A surface crowded with arginine and lysine, yet broken by aromatic and methionine patches, asks a binder to meet positive charge and cover nonpolar groups at once. Here that surface belongs to a DUF3106 domain-containing protein from an unclassified Arenimonas. All structures and binding changes below are computed, not measured in the lab.

Target sequence: MRNYIFSLLFILAAGSGMAQATEGAIAWNSLSPAEQQTLQPMKEKWAAMPPERQARLRENAKRWSAMTPEQQNRIKQNRERWQAMTPQQRQKMQQRQQRFREMTPEQRQRMKKAFTRYREMDPEQQQALREKFRSMTPEQRRELRERRRRVD

Starting 89-residue minibinder: DDDDDEFDEFFDEFFDDDDEDDIEIFVLVQDVYQRFKDLPDEEKFEYLIELIEKHPVPIVIIVLIFLSILFPENKDLIDQVREFVERFS

In silico complex, binder last:
Amino acid sequence: MRNYIFSLLFILAAGSGMAQATEGAIAWNSLSPAEQQTLQPMKEKWAAMPPERQARLRENAKRWSAMTPEQQNRIKQNRERWQAMTPQQRQKMQQRQQRFREMTPEQRQRMKKAFTRYREMDPEQQQALREKFRSMTPEQRRELRERRRRVD
Amino acid sequence: DDDDDEFDEFFDEFFDDDDEDDIEIFVLVQDVYQRFKDLPDEEKFEYLIELIEKHPVPIVIIVLIFLSILFPENKDLIDQVREFVERFS
């Protein structure tokens, strides 16, 4: 009696999610070899993903695998240009990428607000803002950053 | 006034003092945003591939990080493409 109700309510309480997860869920082993290859970084988390997310990721993997040889060559050439950078150039770009990956929720909010405000400006305001930042020296940017951080 | 504060704070935290490419990255993200938001969903993947084909890989990765935050409804697509690019760079 207790176990039936708990099991039923647990399944039915998760049932919208579980019914959705069971309905349309894609087993890892049902993916083609090409799909498994492309999706390999996600394998360990795959079963816990919602079915809608599984379906989107599978569709994207299919499209990636279907790229033409010409598309693959252009992407390969761009990767080779990246590999031709000096070690110092590569490290600098990797540090920048890491900083952007690790944005806090507050930083992401500020980023979203900055882009939103830019898009709400008319073209003349956008141009003026771009020219402002293009004309700023590294010293001016550093001074602005230090002034805002030290004020509070 | 308040608009400038948000730009200044964002630029201060994410763009190096000595890096002349930072404004160009910002401009590229805005251009990609405008084109991406107007595309039908079925065309968005091909547009991301074109972006990868036309720009240096490290710049594309940064653009995709920002785009993923700006388009939560397309986050899976954008992050997946970024991961594919990172795996082959």

In round 1, the binder takes on Asp8Glu + Ile62Asp, and engagement will likely be enhanced. Binder Ile62 only rests against target Arg96 and Gln97, whereas Asp62 forms a salt bridge and a hydrogen bond with them. Binder Glu8 keeps its salt bridges and reaches target Phe133. Either substitution may be responsible, and both enter the parent sequence.

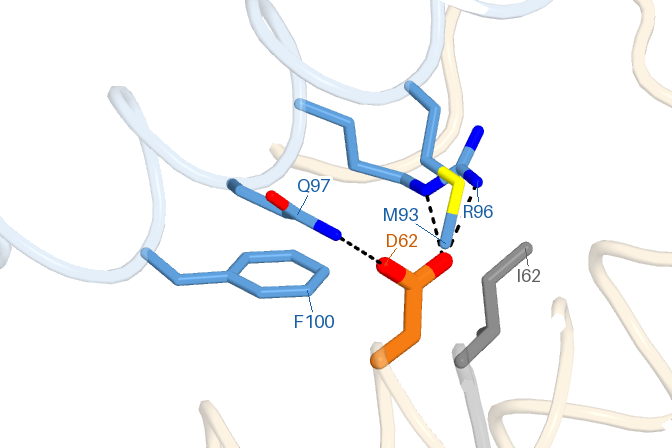
Ile62Asp is shown with the old side chain gray, the new one orange, and target Met93, Arg96, Gln97 and Phe100 blue. Here and below, any dashes link polar atoms that lie close in one sampled model; the discussion ignores those that don't recur across predictions.

One would expect round 2's Glu13Gln + Asp19His + Phe26Ala to bind far more weakly than the parent sequence. No reliable placement emerges. The binder gives up acids paired with target Arg110 and Arg96, and a ring lying against target Phe115 and Tyr118, but these losses cannot be separated.

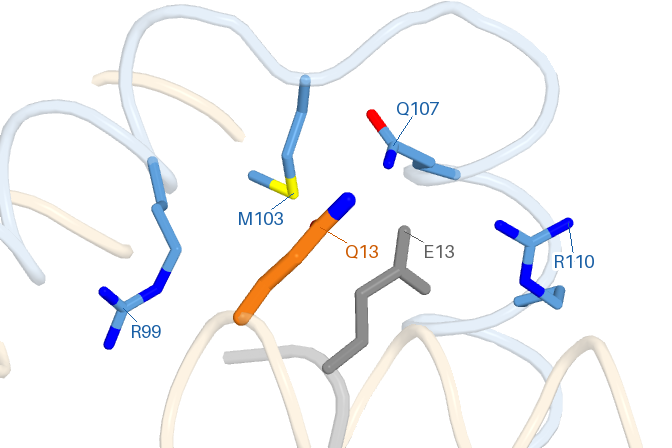
Glu13Gln is overlaid on the earlier pose near target Gln107 and Arg110.

Carrying Val27Asp + Phe66Leu + Phe84Ile, round 3's modelled complex appears about as stable as that of the parent sequence. Binder Asp27 pairs with target Arg130, while the smaller side chains at 66 and 84 leave target Met103 and Thr38. Gains and losses may cancel, and ties are not carried forward.

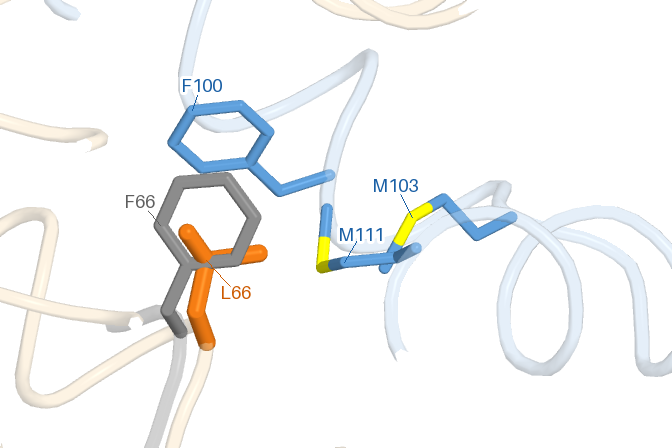
Phe66Leu is shown with target Phe100, Met103 and Met111.

In round 4, Asp31Glu + Ile52Leu + Phe66Leu is estimated to boost binding. Binder Glu31 has no lasting contact, Leu52 keeps target Ile75 but loses Trp64, and binder Leu66 again leaves target Met103. The contacts do not explain the gain. All three join the parent sequence.

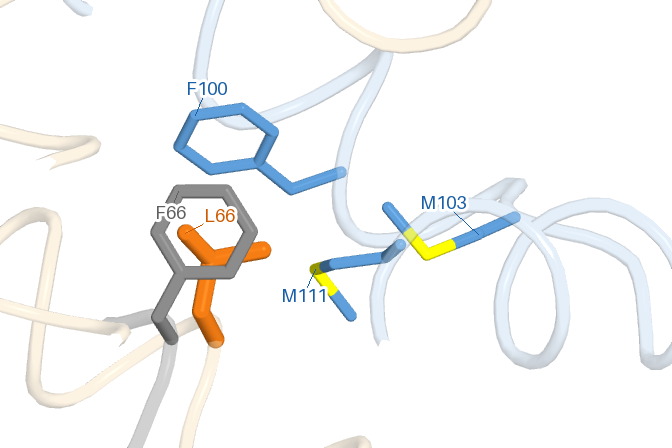
Target Phe100, Met103 and Met111 are drawn around Phe66Leu.

With Asp3Asn + Glu13Ala + Asp21Tyr in round 5, predicted engagement is about level with the parent sequence. Salt bridges to target Arg117, Arg110 and Arg81 disappear. Binder Asp17 picks up target Arg142 and Arg145, suggesting that other acids can compensate.

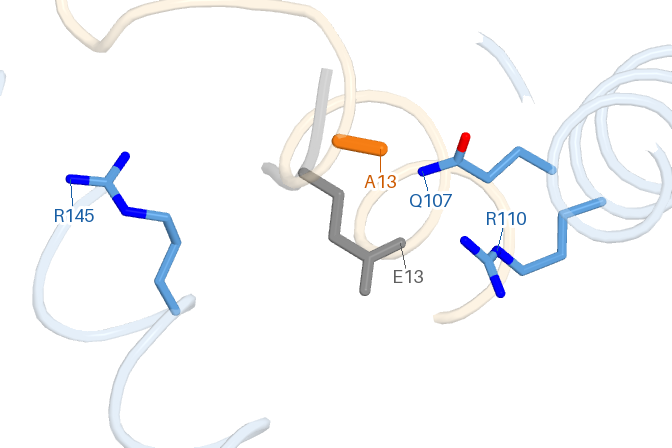
Glu13Ala appears with target Gln107, Arg110 and Arg145.

Round 6's binder carries Val29Arg + Pro58Tyr + Asp76Ile and is predicted to underperform the parent sequence. Binder Arg29 brings a like charge near target Arg96, Tyr58 loses proline's contact with target Arg81, and position 76 remains unengaged. The pose shifts, and binder Phe14 and Phe15 leave target Phe100. Repulsion or added bulk could be responsible.

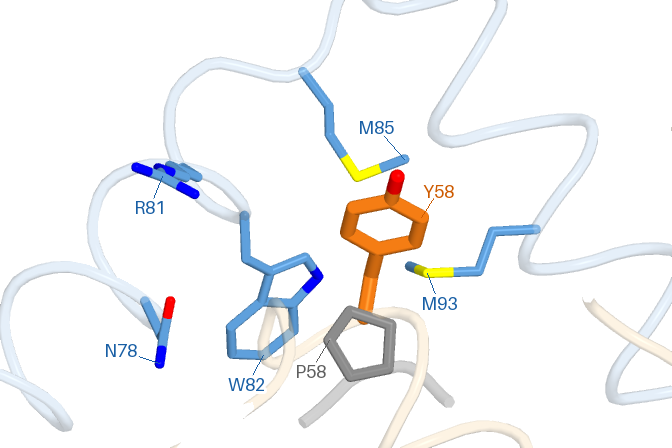
Pro58Tyr appears with target Arg81, Trp82, Met85 and Met93.

If the binder takes on Phe10Trp + Glu13Asp + Phe45Gln, as in round 7, engagement will likely be preserved. Binder Trp10 retains only target Met111, but Asp13 still pairs with target Arg110, and Gln45 adds a hydrogen bond to target Arg63, perhaps offsetting the lost packing.

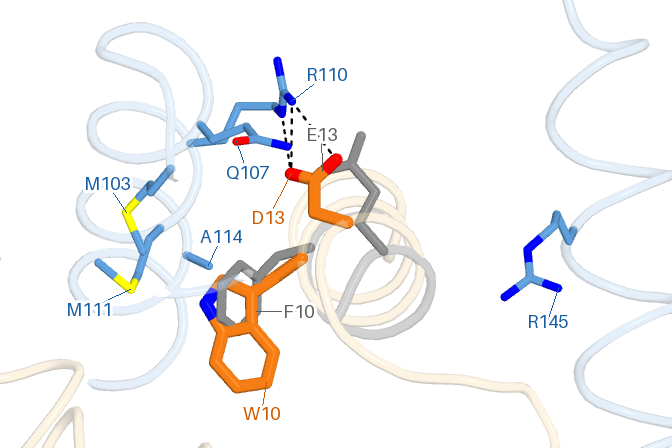
Phe10Trp + Glu13Asp is shown with target Gln107, Arg110, Met111 and Ala114.

Round 8's Leu52Glu + Phe88Leu is expected to bind more weakly than the parent sequence. Binder Glu52 gains a salt bridge to target Arg79, but Leu88 loses target Trp64, Ile75 and a backbone hydrogen bond to Arg79, and the binder moves. The new charge pair seemingly cannot replace the aromatic packing.

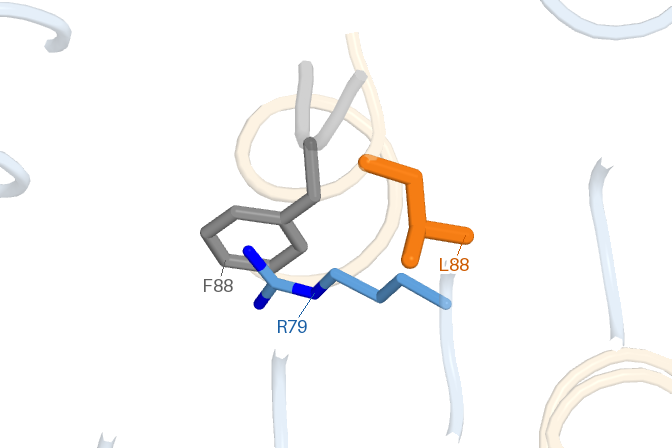
Phe88Leu appears beside target Arg79, with the old binder overlaid on the new pose.

With Asp1Glu + Glu13Gln + Gln80Ile, round 9's computed complex is about as stable as before. Binder Gln13 gives up target Arg110 and rests on Gln107, while binder Ile80 loses a hydrogen bond to target Asn60. Binder Glu1 has no steady partner. Both lost polar links seem dispensable.

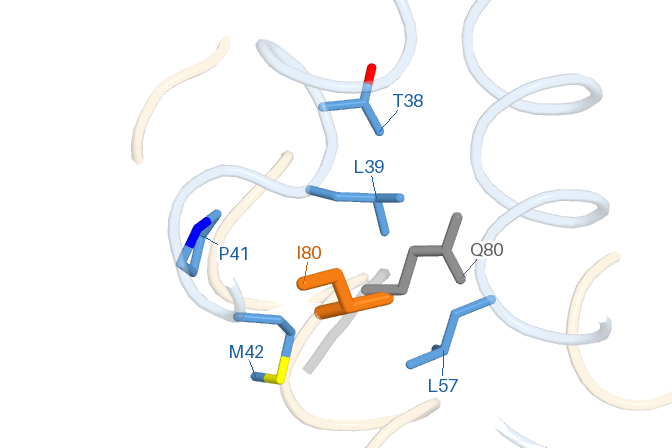
Gln80Ile appears near target Met42 and Leu57, with the old binder overlaid on the new pose.

In round 10, Asp4Asn + Asp12Lys + Phe84Glu leaves estimated binding essentially unchanged. Binder position 4 stays peripheral. Binder Lys12 trades target Arg141 for Leu144, Arg145 and Arg148, perhaps packing through its long hydrocarbon stem. Binder Glu84 keeps target Trp64 despite shedding the ring's other contacts.

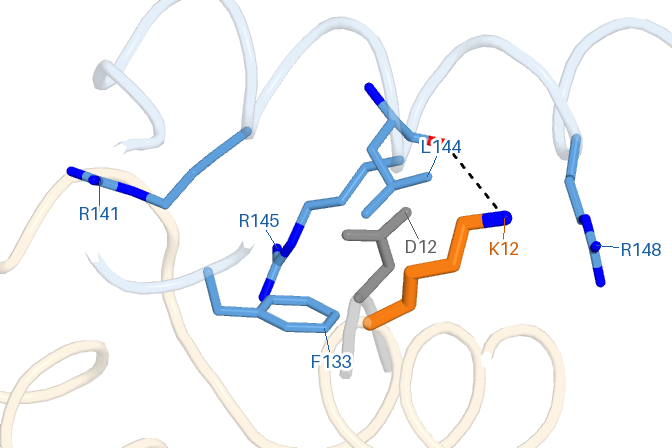
Asp12Lys is shown with target Arg141, Leu144, Arg145 and Arg148.

With Glu13Met + Leu52Thr in round 11, the target is predicted to be engaged about as well as by the parent sequence. Binder Met13 exchanges its salt bridge for contacts with target Gln107 and Arg99. Binder Thr52 loses target Ile75 but retains the backbone hydrogen bond to target Asn78.

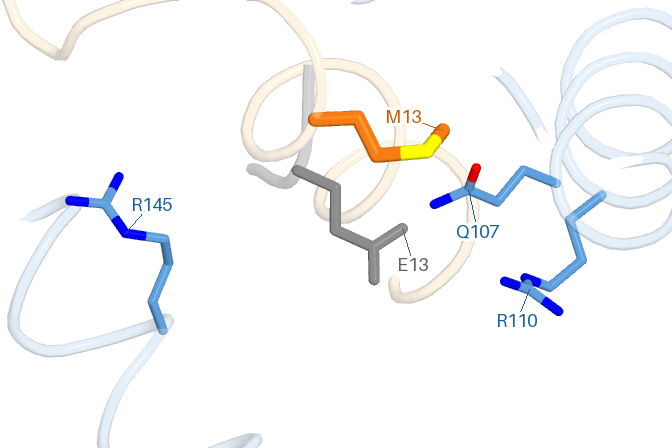
Glu13Met appears with target Gln107, Arg110 and Arg145.

Round 12's binder, carrying Phe14Tyr + Ile65Val + Arg87Lys, roughly matches the parent sequence in modelled binding. Binder Tyr14 and Val65 both still touch target Phe100, which may preserve the fit. Binder Lys87 settles on target Met42, but near the like charge of target Arg53.

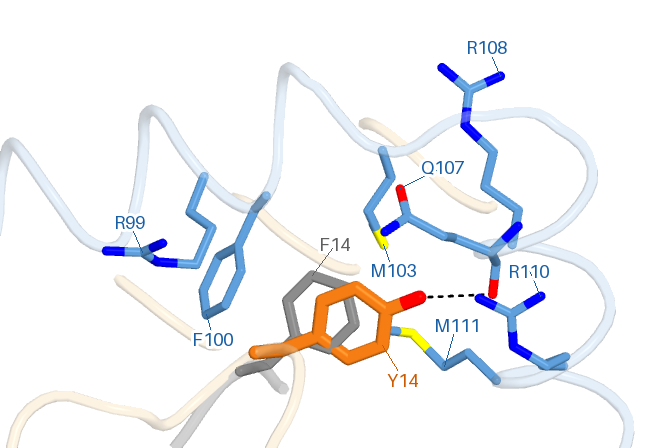
Phe14Tyr is shown with target Phe100, Met103, Gln107 and Met111.

Round 13 brings Asp16Ser + Val57Thr + Arg87Glu, and engagement will likely be enhanced. Where binder Arg87 only grazes the surface, Glu87 lies against target Met42 and Leu57 and pairs with Arg53. Binder Thr57, shaped like valine but bearing a hydroxyl, adds a hydrogen bond to the backbone of target Asn78. These gains plausibly outweigh position 16's lost bridge to target Arg99. All three enter the parent sequence.

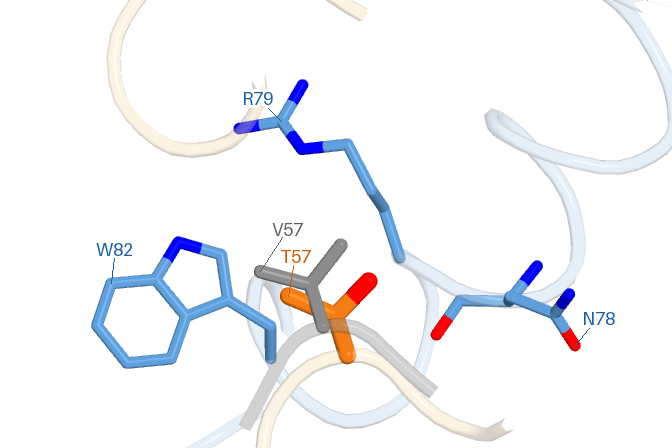
Val57Thr appears with target Asn78, Arg79 and Trp82.

One would expect round 14's His55Tyr + Phe84Ile to bind about as tightly as the parent sequence. Binder Tyr55 loses a backbone hydrogen bond to target Asn78. Binder Ile84 keeps target Asn60 and Trp64, suggesting that a ring is optional there.

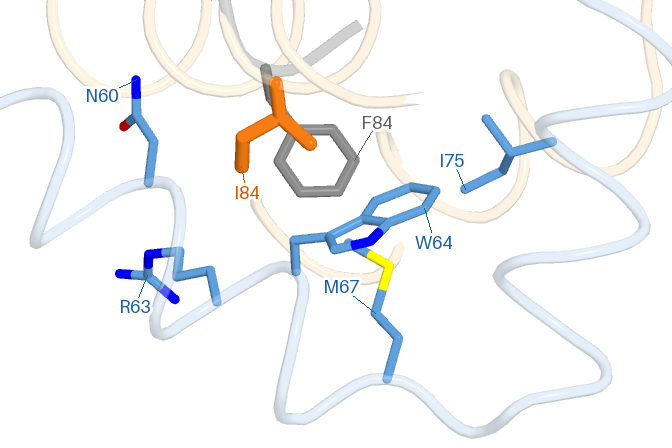
Phe84Ile is shown with target Asn60, Arg63, Trp64 and Met67.

Carrying His55Asn + Thr57Lys, round 15's modelled complex appears less stable than that of the parent sequence. Binder Asn55 preserves its backbone hydrogen bond, but Lys57 loses all of threonine's contacts with target Asn78, Arg79 and Trp82. A long cation probably fits poorly beside that arginine.

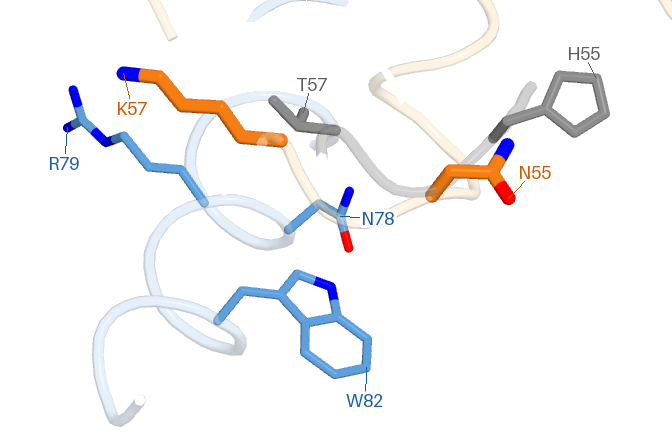
His55Asn + Thr57Lys appears with target Asn78, Arg79 and Trp82.

In round 16, Ser16Glu + Asp22Ser + Gln30Met is estimated to leave binding about the same. Binder Glu16 restores a bridge to target Arg99 as Ser22 drops one to target Arg141. Binder Met30 extends to target Leu129 and Arg130, without evident net benefit.

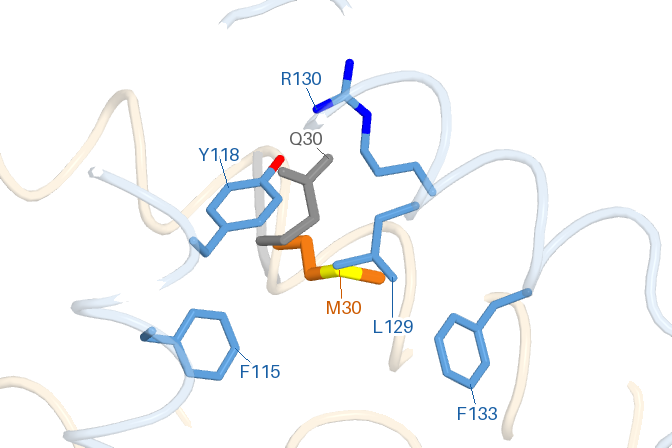
Gln30Met appears with target Phe115, Tyr118, Leu129 and Arg130, the old binder overlaid on the new pose.

With Gln30Met + Gln34Lys + Ile65Leu in round 17, predicted engagement roughly equals that of the parent sequence. Binder Met30 again reaches target Leu129, Lys34 moves a hydrogen bond from target Arg119 to Gln126, and binder Leu65 keeps isoleucine's partners. These look like nearly equivalent exchanges.

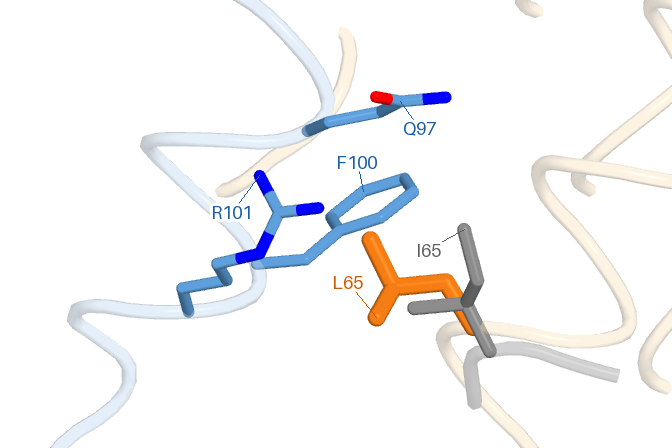
Ile65Leu is shown with target Gln97, Phe100 and Arg101.

The best design overall comes from round 13 and also carries the substitutions of rounds 1 and 4. It is predicted to bind far better than the start.

Final sequence: DDDDDEFEEFFDEFFSDDDEDDIEIFVLVQEVYQRFKDLPDEEKFEYLIELLEKHPTPIVIDVLILLSILFPENKDLIDQVREFVEEFS

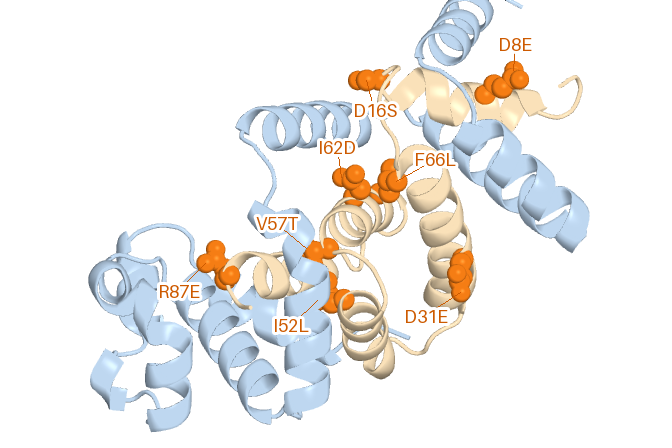
The final complex shows the target in pale blue, the binder in pale orange, and side chains differing from the start as orange spheres.

The predictions favor an acidic binder with well-placed nonpolar groups. Binder Glu8, Asp62 and Glu87 meet target Lys132, Arg96 and Arg53, respectively, while compact Thr57 hydrogen-bonds to target Asn78. Binder Phe14, Phe15, Ile65 and Leu66 cover target Phe100; Phe26 lies against target Phe115 and Tyr118; and Phe88 occupies the patch around target Met42 and Leu57. Substitutions always arrive in groups, so each position's importance remains an inference.

Binder positions 13 and 84 accept varied side chains, and the tolerance of Glu13Gln in round 9 points to positions 19 or 26 for round 2's large predicted loss. The predictions disfavor combinations that remove the acid at 19 and the ring at 26, shrink Phe88 while charging position 52, pair arginine at 29 with tyrosine at 58, or place lysine at 57.